Designing a minibinder against a nuclear transport factor 2 family protein

The surface this binder covers has an acidic helix with an apolar patch toward one end, a loop of mixed positive and negative charges, and a partly hydrophobic stretch where a loop runs into a strand. It belongs to a nuclear transport factor 2 family protein from a Xanthomonadales bacterium.

Target sequence: MIENHETKTAPKPRQEDVSSPDAIIKAMYETISGPAGKRNWYRERSLFLDGARLIPIGKRVHKESELEVLSLEEWIEDAEAYLAENDFYEIEIMRQMNRFGNLVQAFSTYEARNSPDGEPIARGINSIQLLFKDDRWWIVTIMWDNESKDNPIPEEFLPYLW

Starting binder, 92 residues: SEVSLEYLVSKVRRYRDDFDDYHAEVAERAAETGSEKLRALLESERETVAKAEAIVAPGGDSDREALKLARRLLGRVLFQLSVALFRSDADQ

Here is the predicted structure of the unmutated complex.
């Protein structure tokens, strides 16, 4: 079988979004946050390496059913179904990062809310793998788990409170 | 770009399975705490869940728009139950 090799043009990023690990993680959270409505999915797509994977963990890890390993388009489809109708803000509250060459690994603690000043509706940790290639940073993988009664976020991944 | 119909079917099935677990957990929490808010939440979602189940039942409508609707209905219910559990945990 001979495949059609049409090359899809990748979305052009905002250069400030992909200039550093800090910038691309900030952009990731900004693109999904806001009042109910269509998000800037062009900007979102520009952050991810072709073939990137997004993996929600949660309670399903304790079941025999397979975990979801989502493509970016599958994840966008799910996210749009919710975000089109709901105000949603996901905020990073703490981050730990490690870098070796062109690889960055981050544990990014998030807090979700239905308004910027409202009570949290969820908390958890995004495990983010970043790659520096073609003179820019790329998101390669995001894998995340939510805080629950049986899975509290350890204090080492929470901000200090004085 | 559009996700495959197979993906939508899989997603609806996953959400339906997740609903049973979340519903049971909220019901247990409501019984343990006597929470009228949690009990009312479970009752308020009955019609929505029934509508979603009708779409995925044998012989039901399984075209793309019907599957998107079922996914949206179940997703809304799951989200509300998840938030309720999160806030209940914070109160303990």
């Amino acid at each position: 079988m001979i495949e059609n090799h049409e090359t899809k043009t990748a979305p052009k990023p905002r250069q400030e979004d992909v200039s550093s690990p800090d910038a691309i993680i900030k952009a990731m959270y900004e693109t999904i946050s806001g009042p109910a409505g269509k998000r800037n999915w062009y900007r979102e797509r520009s952050l991810f390496l072709d073939g990137a994977r997004l993996i929600p963990i949660g309670k399903r890890v304790h079941k025999e059913s397979e975990l979801e390993v989502l493509s970016l388009e599958e994840w966008i489809e799910d996210a749009e179904a919710y975000l089109a109708e709901n105000d949603f803000y996901e905020i990073e509250i703490m981050r730990q990062m490690n870098r070796f060459g062109n690889l960055v690994q981050a544990f990014s603690t998030y807090e979700a809310r239905n308004s910027p000043d409202g009570e949290p509706i969820a908390r958890g940790i995004n495990s983010i793998q970043l790659l520096f290639k073609d003179d820019r940073w790329w998101i390669v993988t995001i894998m995340w788990d939510n805080e629950s009664k049986d899975n509290p976020i350890p204090e080492e991944f929470l901000p200090y409170l004085w | 770009s559009e996700v495959s119909l197979e993906y939508l079917v899989s997603k609806v099935r996953r959400y339906r399975d997740d609903f049973d677990d979340y519903h049971a957990e909220v019901a247990e929490r409501a019984a343990e705490t006597g929470s009228e808010k949690l009990r009312a939440l479970l009752e308020s979602e009955r019609e929505t869940v029934a509508k979603a189940e009708a779409i995925v039942a044998p012989g039901g409508d399984s075209d793309r728009e019907a599957l998107k609707l079922a996914r949206r209905l179940l997703g809304r219910v799951l989200f509300q139950l998840s938030v309720a559990l999160f806030r209940s945990d914070a109160d303990q």

The binder's first helix meets the target's charged loop, from Lys59 to Glu68, and its acidic helix, around Glu74 and Asp78. The binder's third helix runs from target Glu77 past Tyr82 to the strand at Ile121. Every structure and binding effect here is computed, not measured. Each trial alters the working design, meaning the best one so far.

1. What happens when binder Lys11 changes to Arg? Result: The modelled interaction gets much weaker, and Lys11 stays. From the first helix, lysine forms salt bridges with target Glu68 and Asp78 and lies against Asp78. Arginine keeps the bridges, but neither it nor binder Tyr7 packs against Asp78 any longer. The charge is unchanged, so the broader tip of arginine probably fits this spot poorly.

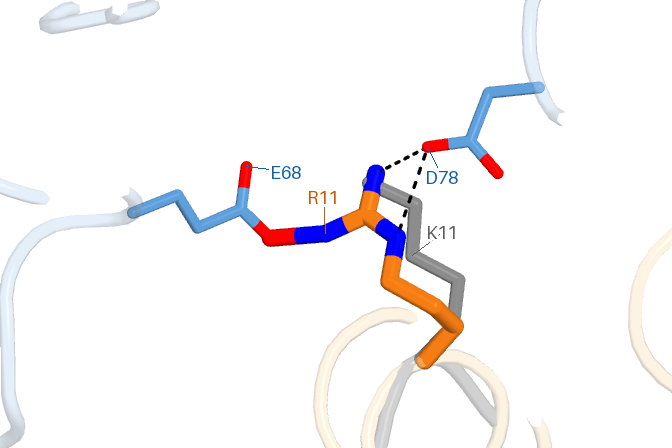
Binder Lys11 (gray) to Arg (orange), with target Glu68 and Asp78 (blue). Each close-up shows one of several predicted models, with close polar atoms joined by dashes; the description keeps to bonds found in a majority of the models.

2. How does the third helix respond to binder Phe86 to Asn? Result: The variant underperforms in silico and is dropped. The phenyl ring rests on target Pro120, Ile121, Ala122 and Arg123, whereas asparagine only grazes Ile121, Glu147 and Ser148. Binder Asp89 also loses its hold on target Lys149. A small polar side chain seems unable to cover this broad patch.

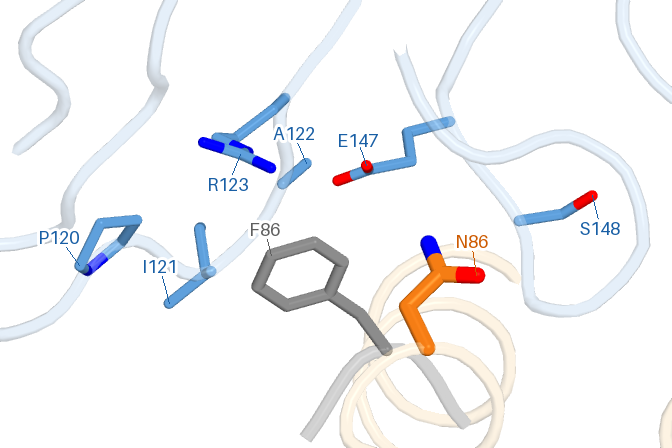
Binder Phe86 to Asn, with target Pro120 through Arg123, Glu147 and Ser148.

3. What comes of pairing binder Val3 to Arg with Lys11 to Leu? Result: The pair is predicted to be severely damaging, and neither is kept. Val3, in the opening loop, had nestled against target Glu74 and Glu77, while Lys11 paired with target Glu68 and Asp78. The variant cannot be placed reliably on the target, so its contacts are unknown. Leucine cannot form salt bridges, but either substitution could be responsible.

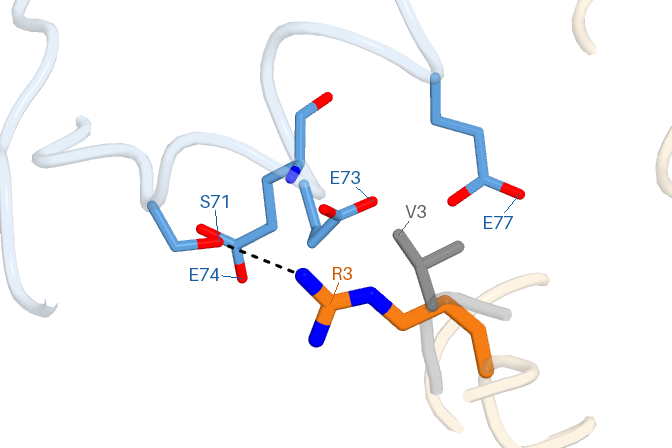
Binder Val3 to Arg, with target Ser71, Glu73, Glu74 and Glu77.

4. What does binder Glu25 to Gln do in the first helix? Result: It is expected to reduce affinity, so Glu25 remains. The salt bridge to target Lys59 becomes a hydrogen bond, and a new bridge from binder Asp18 to target Lys63 does not make up the difference. Glutamate and glutamine are nearly the same shape, which suggests that the negative charge matters here.

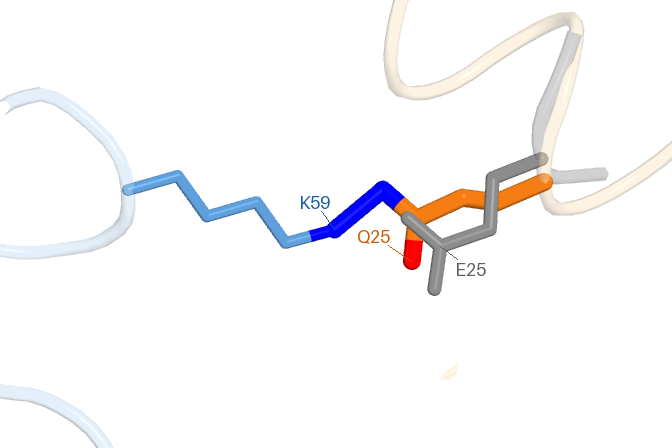
Binder Glu25 to Gln, with target Lys59.

5. How does binder Val3 to His fare? Result: The modelled interface deteriorates sharply, and Val3 is retained. Valine sat against target Glu74 and Glu77, but with histidine no trustworthy arrangement of the complex emerges. A larger, polar ring may not fit there, though there are no reliable contacts to confirm it.

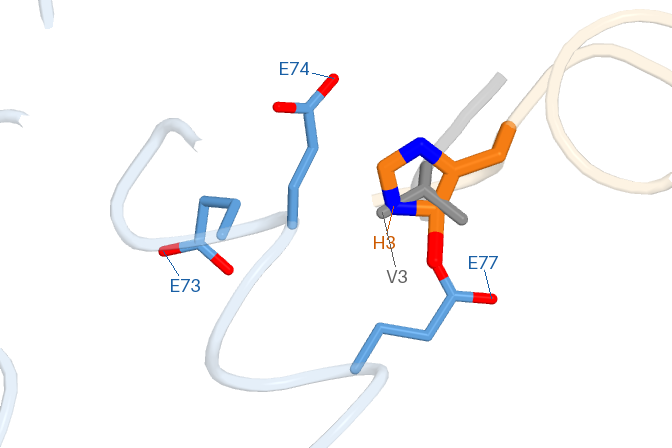
Binder Val3 to His, with target Glu73, Glu74 and Glu77.

6. What follows from binder Arg71 to Lys, in the third helix? Result: The modelled interaction gets stronger, and this becomes the working design. Lysine preserves the salt bridges to target Glu77 and Asp78, gives up contact with Ala81 and adds a hydrogen bond to the Glu77 backbone. Elsewhere, binder Leu8 settles against target Glu77, while binder Asp17 and the backbone of binder Arg14 engage target Arg60. The slimmer cation may let the first helix seat more closely.

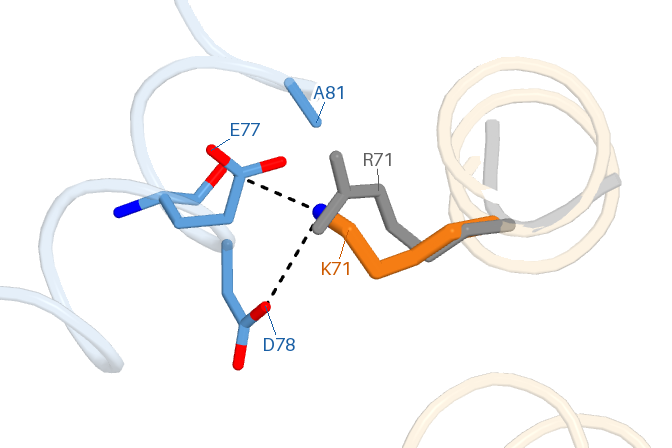
Binder Arg71 to Lys, with target Glu77, Asp78 and Ala81.

7. What is the effect of binder Phe86 to Trp? Result: It is predicted to be tolerated, with no clear gain, so Phe86 stays. Tryptophan covers the same stretch, target Pro120 through Arg123, and also reaches Glu147 with a hydrogen bond. Meanwhile, binder Asp17 loses a salt bridge to target Lys63. Either aromatic ring appears to supply the coverage that asparagine lacks.

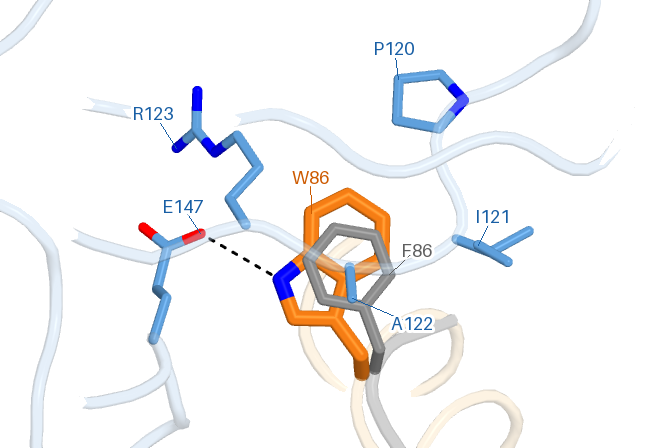
Binder Phe86 to Trp, with target Pro120 through Arg123 and Glu147.

8. What if binder Tyr7, in the first helix, changes to Phe? Result: The modelled interface deteriorates, and the substitution is set aside. The ring still lies on target Leu70 and Glu74, but without the hydroxyl it neither hydrogen bonds to Asp78 nor packs against it. Binder Asp17 also loses its salt bridges to target Arg60 and Lys63. The hydroxyl probably helps hold this helix in position.

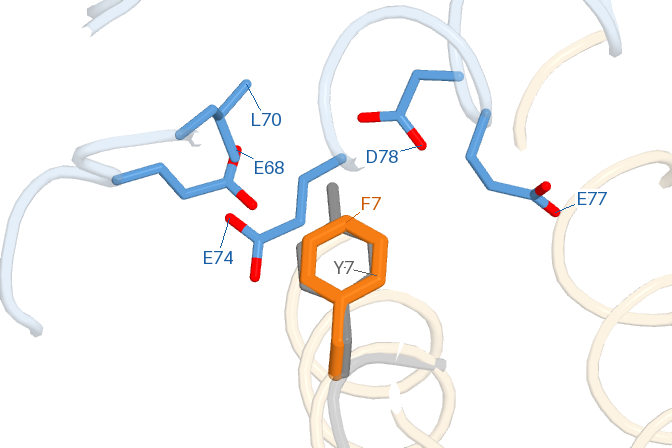
Binder Tyr7 to Phe, with target Leu70, Glu74, Asp78 and their neighbors.

9. How does binder Tyr7 to Phe behave alongside Asp17 to Ser? Result: The pair underperforms the working design in silico and is discarded. Phenylalanine again lets go of target Asp78. Further along the first helix, serine makes no lasting contact where aspartate had bridged to target Arg60 and Lys63, and the backbone of binder Arg14 loses its hydrogen bond to Arg60. The missing hydroxyl could suffice to explain the outcome, leaving serine's share unclear.

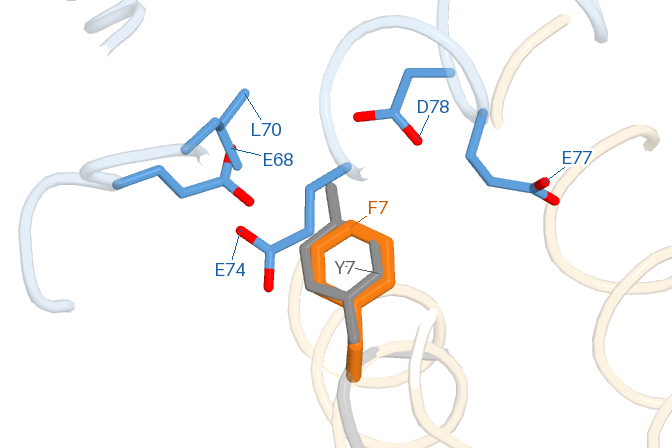
Binder Tyr7 to Phe, with target Glu68, Leu70, Glu74, Glu77 and Asp78.

10. What do binder Ser1 to Gly and Asp18 to Glu do together? Result: They are expected to enhance affinity, and both enter the working design. Binder position 1 only brushes target Glu73, before and after. In the first helix, Glu18 lies against target Arg60 in place of aspartate's salt bridge, and binder Asp21 now bridges to that arginine. Binder Arg14 leaves the like-charged Arg60 and pairs with target Glu64. This reshuffling of charges plausibly explains the gain, although neither substitution is tested alone.

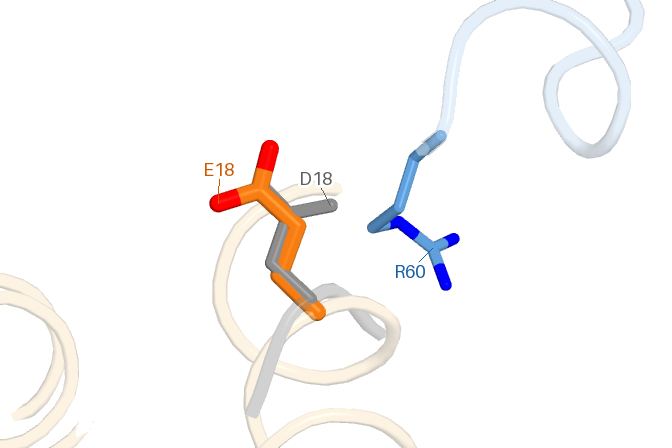
Binder Asp18 to Glu, with target Arg60.

11. What happens when binder Tyr7 to Phe joins Phe86 to Trp? Result: The modelled interaction gets weaker, and the working design stands. Trp86 keeps the packing along the target strand and hydrogen bonds to target Glu147, but Phe7 loses target Asp78. The bridges from binder Arg14 to target Glu64 and binder Asp21 to target Arg60 also disappear. The earlier single substitutions point to Phe7 as the likelier cause.

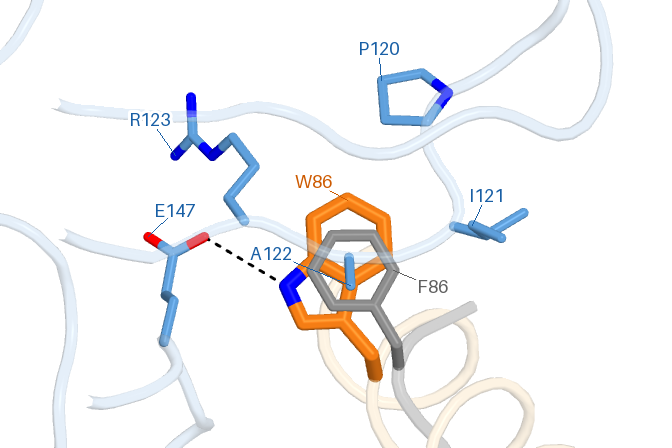
Binder Phe86 to Trp, beside target Pro120 through Arg123 and Glu147.

12. How does the first helix take binder Ser10 to Arg with Asp17 to Ser? Result: The variant performs about the same in silico and is not adopted. Ser10 had no stable partner, and arginine merely skims target Glu74. Asp17 by now only grazes target Arg60, and serine hydrogen bonds to it instead. Both binder positions appear peripheral in this design.

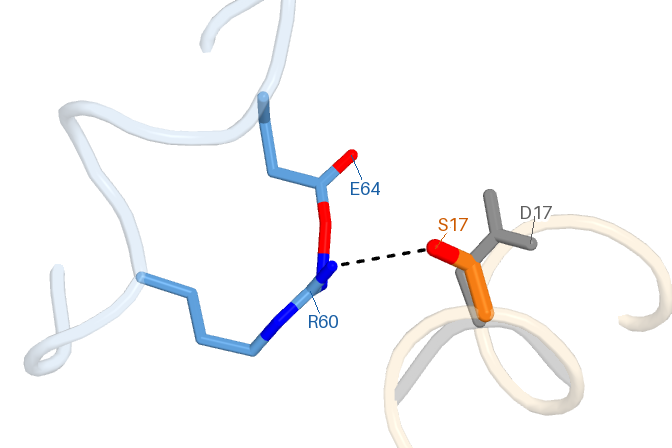
Binder Asp17 to Ser, with target Arg60 and Glu64.

13. What about binder Ser82 to Gly with Phe86 to Trp, both in the third helix? Result: The combination is predicted to be damaging and is left behind. Position 82 has no consistent target contact either way, and Trp86 again covers the target strand and bonds to Glu147. Salt bridges from binder Arg14 to target Glu64 and binder Asp21 to target Lys63 are lost. Since tryptophan alone is tolerated in an earlier design, the flexible glycine may be loosening the helix, but this trial does not isolate it.

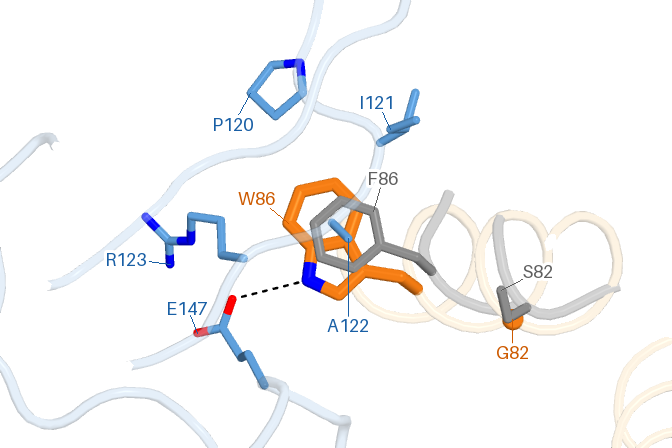
Binder Ser82 to Gly and Phe86 to Trp, with target Pro120 through Arg123 and Glu147.

14. What does binder Ala90 to Gln do near the end of the third helix? Result: Predicted binding is essentially unchanged, and Ala90 remains. Neither side chain keeps up any contact with the target, so the added amide apparently finds nothing to hold.

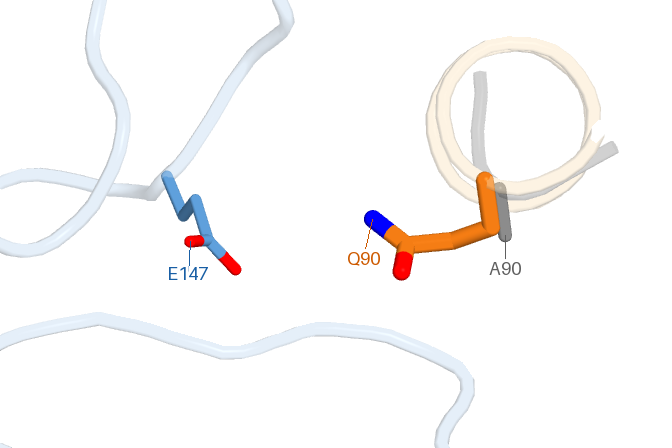
Binder Ala90 to Gln, with target Glu147.

15. How do binder Gly75 to Ile and Val83 to Ala, both in the third helix, play out? Result: The modelled interface improves, and both are carried forward. Where glycine had no lasting contact, isoleucine rests on target Ala81 and Tyr82. Ala83 touches target Ile121 as valine did, although binder Phe79 loses its contact there. Covering the apolar patch and replacing a helical glycine are plausible benefits, but the effects of the two substitutions cannot be separated.

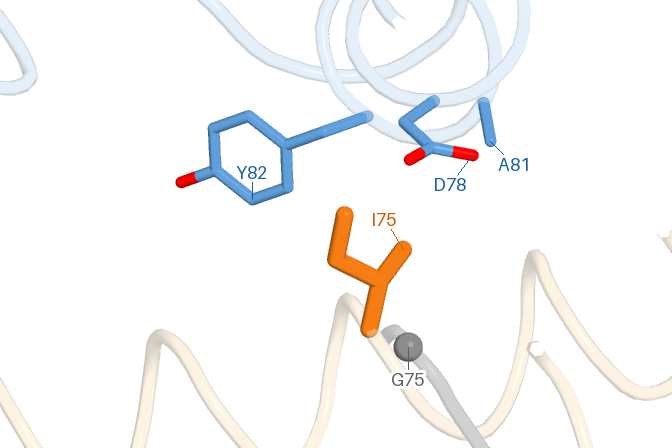
Binder Gly75 to Ile, with target Asp78, Ala81 and Tyr82.

16. How does binder Ser10 to Arg fare by itself? Result: The modelled interaction holds level, and Ser10 stays. Neither residue engages the target steadily, which may be why extra positive charge brings no clear benefit despite the acidic surface. A hydrogen bond appears between binder Arg87 and the backbone of target Pro120, without evident effect.

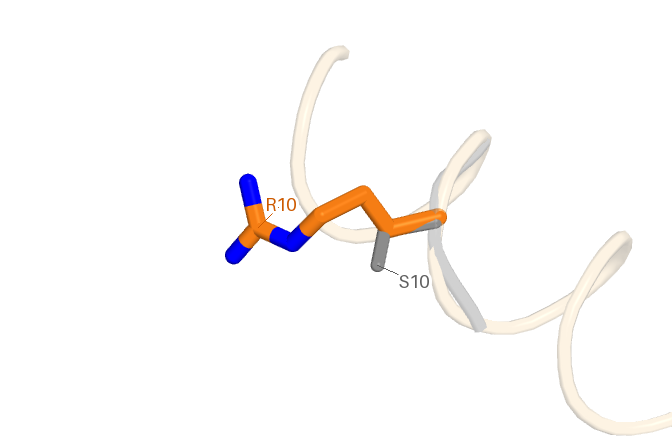
Binder Ser10 to Arg, with no target residue near enough to be drawn.

17. What comes of binder Asp17 to Ser with Lys68 to Arg? Result: The pair is predicted to be tolerated but offers no clear advantage, so neither is kept. Ser17 turns a glancing contact with target Arg60 into a hydrogen bond, and Arg68, in the third helix, turns one with target Glu77 into a salt bridge. Packing is lost between binder Lys11 and target Glu68 and between binder Asp21 and target Lys63, so gains and losses may cancel.

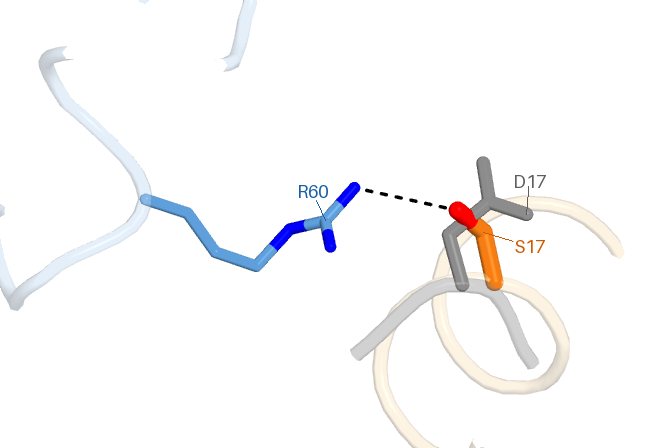
Binder Asp17 to Ser, with target Arg60.

The best design is the one from trial 15, carrying Ser1 to Gly, Asp18 to Glu, Arg71 to Lys, Gly75 to Ile and Val83 to Ala. It far outperforms the starting binder in silico, and its interface is predicted with confidence.

Final binder sequence: GEVSLEYLVSKVRRYRDEFDDYHAEVAERAAETGSEKLRALLESERETVAKAEAIVAPGGDSDREALKLAKRLLIRVLFQLSAALFRSDADQ

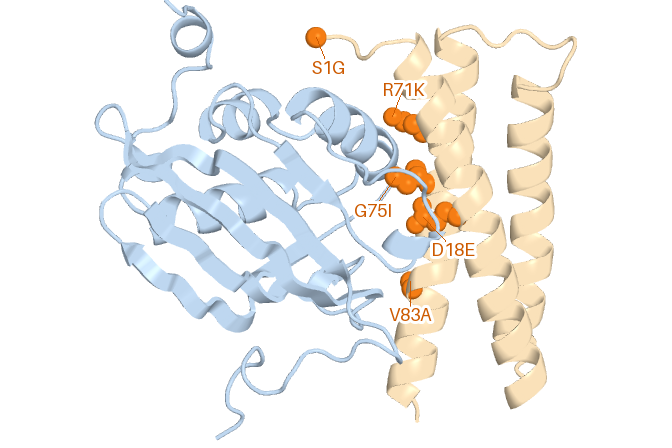
The whole final complex, with the target pale blue, the binder pale orange and side chains that differ from the start as orange spheres.

What does this target want from a binder? Around its acidic helix, the predictions favor particular shapes as well as charge. Lysine is preferred to arginine at binder positions 11 and 71, both of which pair with target Asp78. Binder Tyr7 offers its hydroxyl to that same aspartate, and the compact binder Val3 fits against target Glu74 and Glu77. Along the target's charged loop, the favored design sets binder Glu18, Asp21 and Glu25 opposite target Lys59, Arg60 and Lys63, with binder Arg14 paired to target Glu64.

On the third helix, the predictions favor an aromatic ring at binder position 86, over target Pro120 through Arg123. They also favor the apolar combination of binder Ile75, on target Ala81 and Tyr82, and binder Ala83, on target Ile121. In the binder, they argue against histidine at position 3, removing the hydroxyl at 7, neutralizing 25, a small polar residue at 86 and, less certainly, glycine at 82. Extra polar contacts at the margins bring little predicted gain.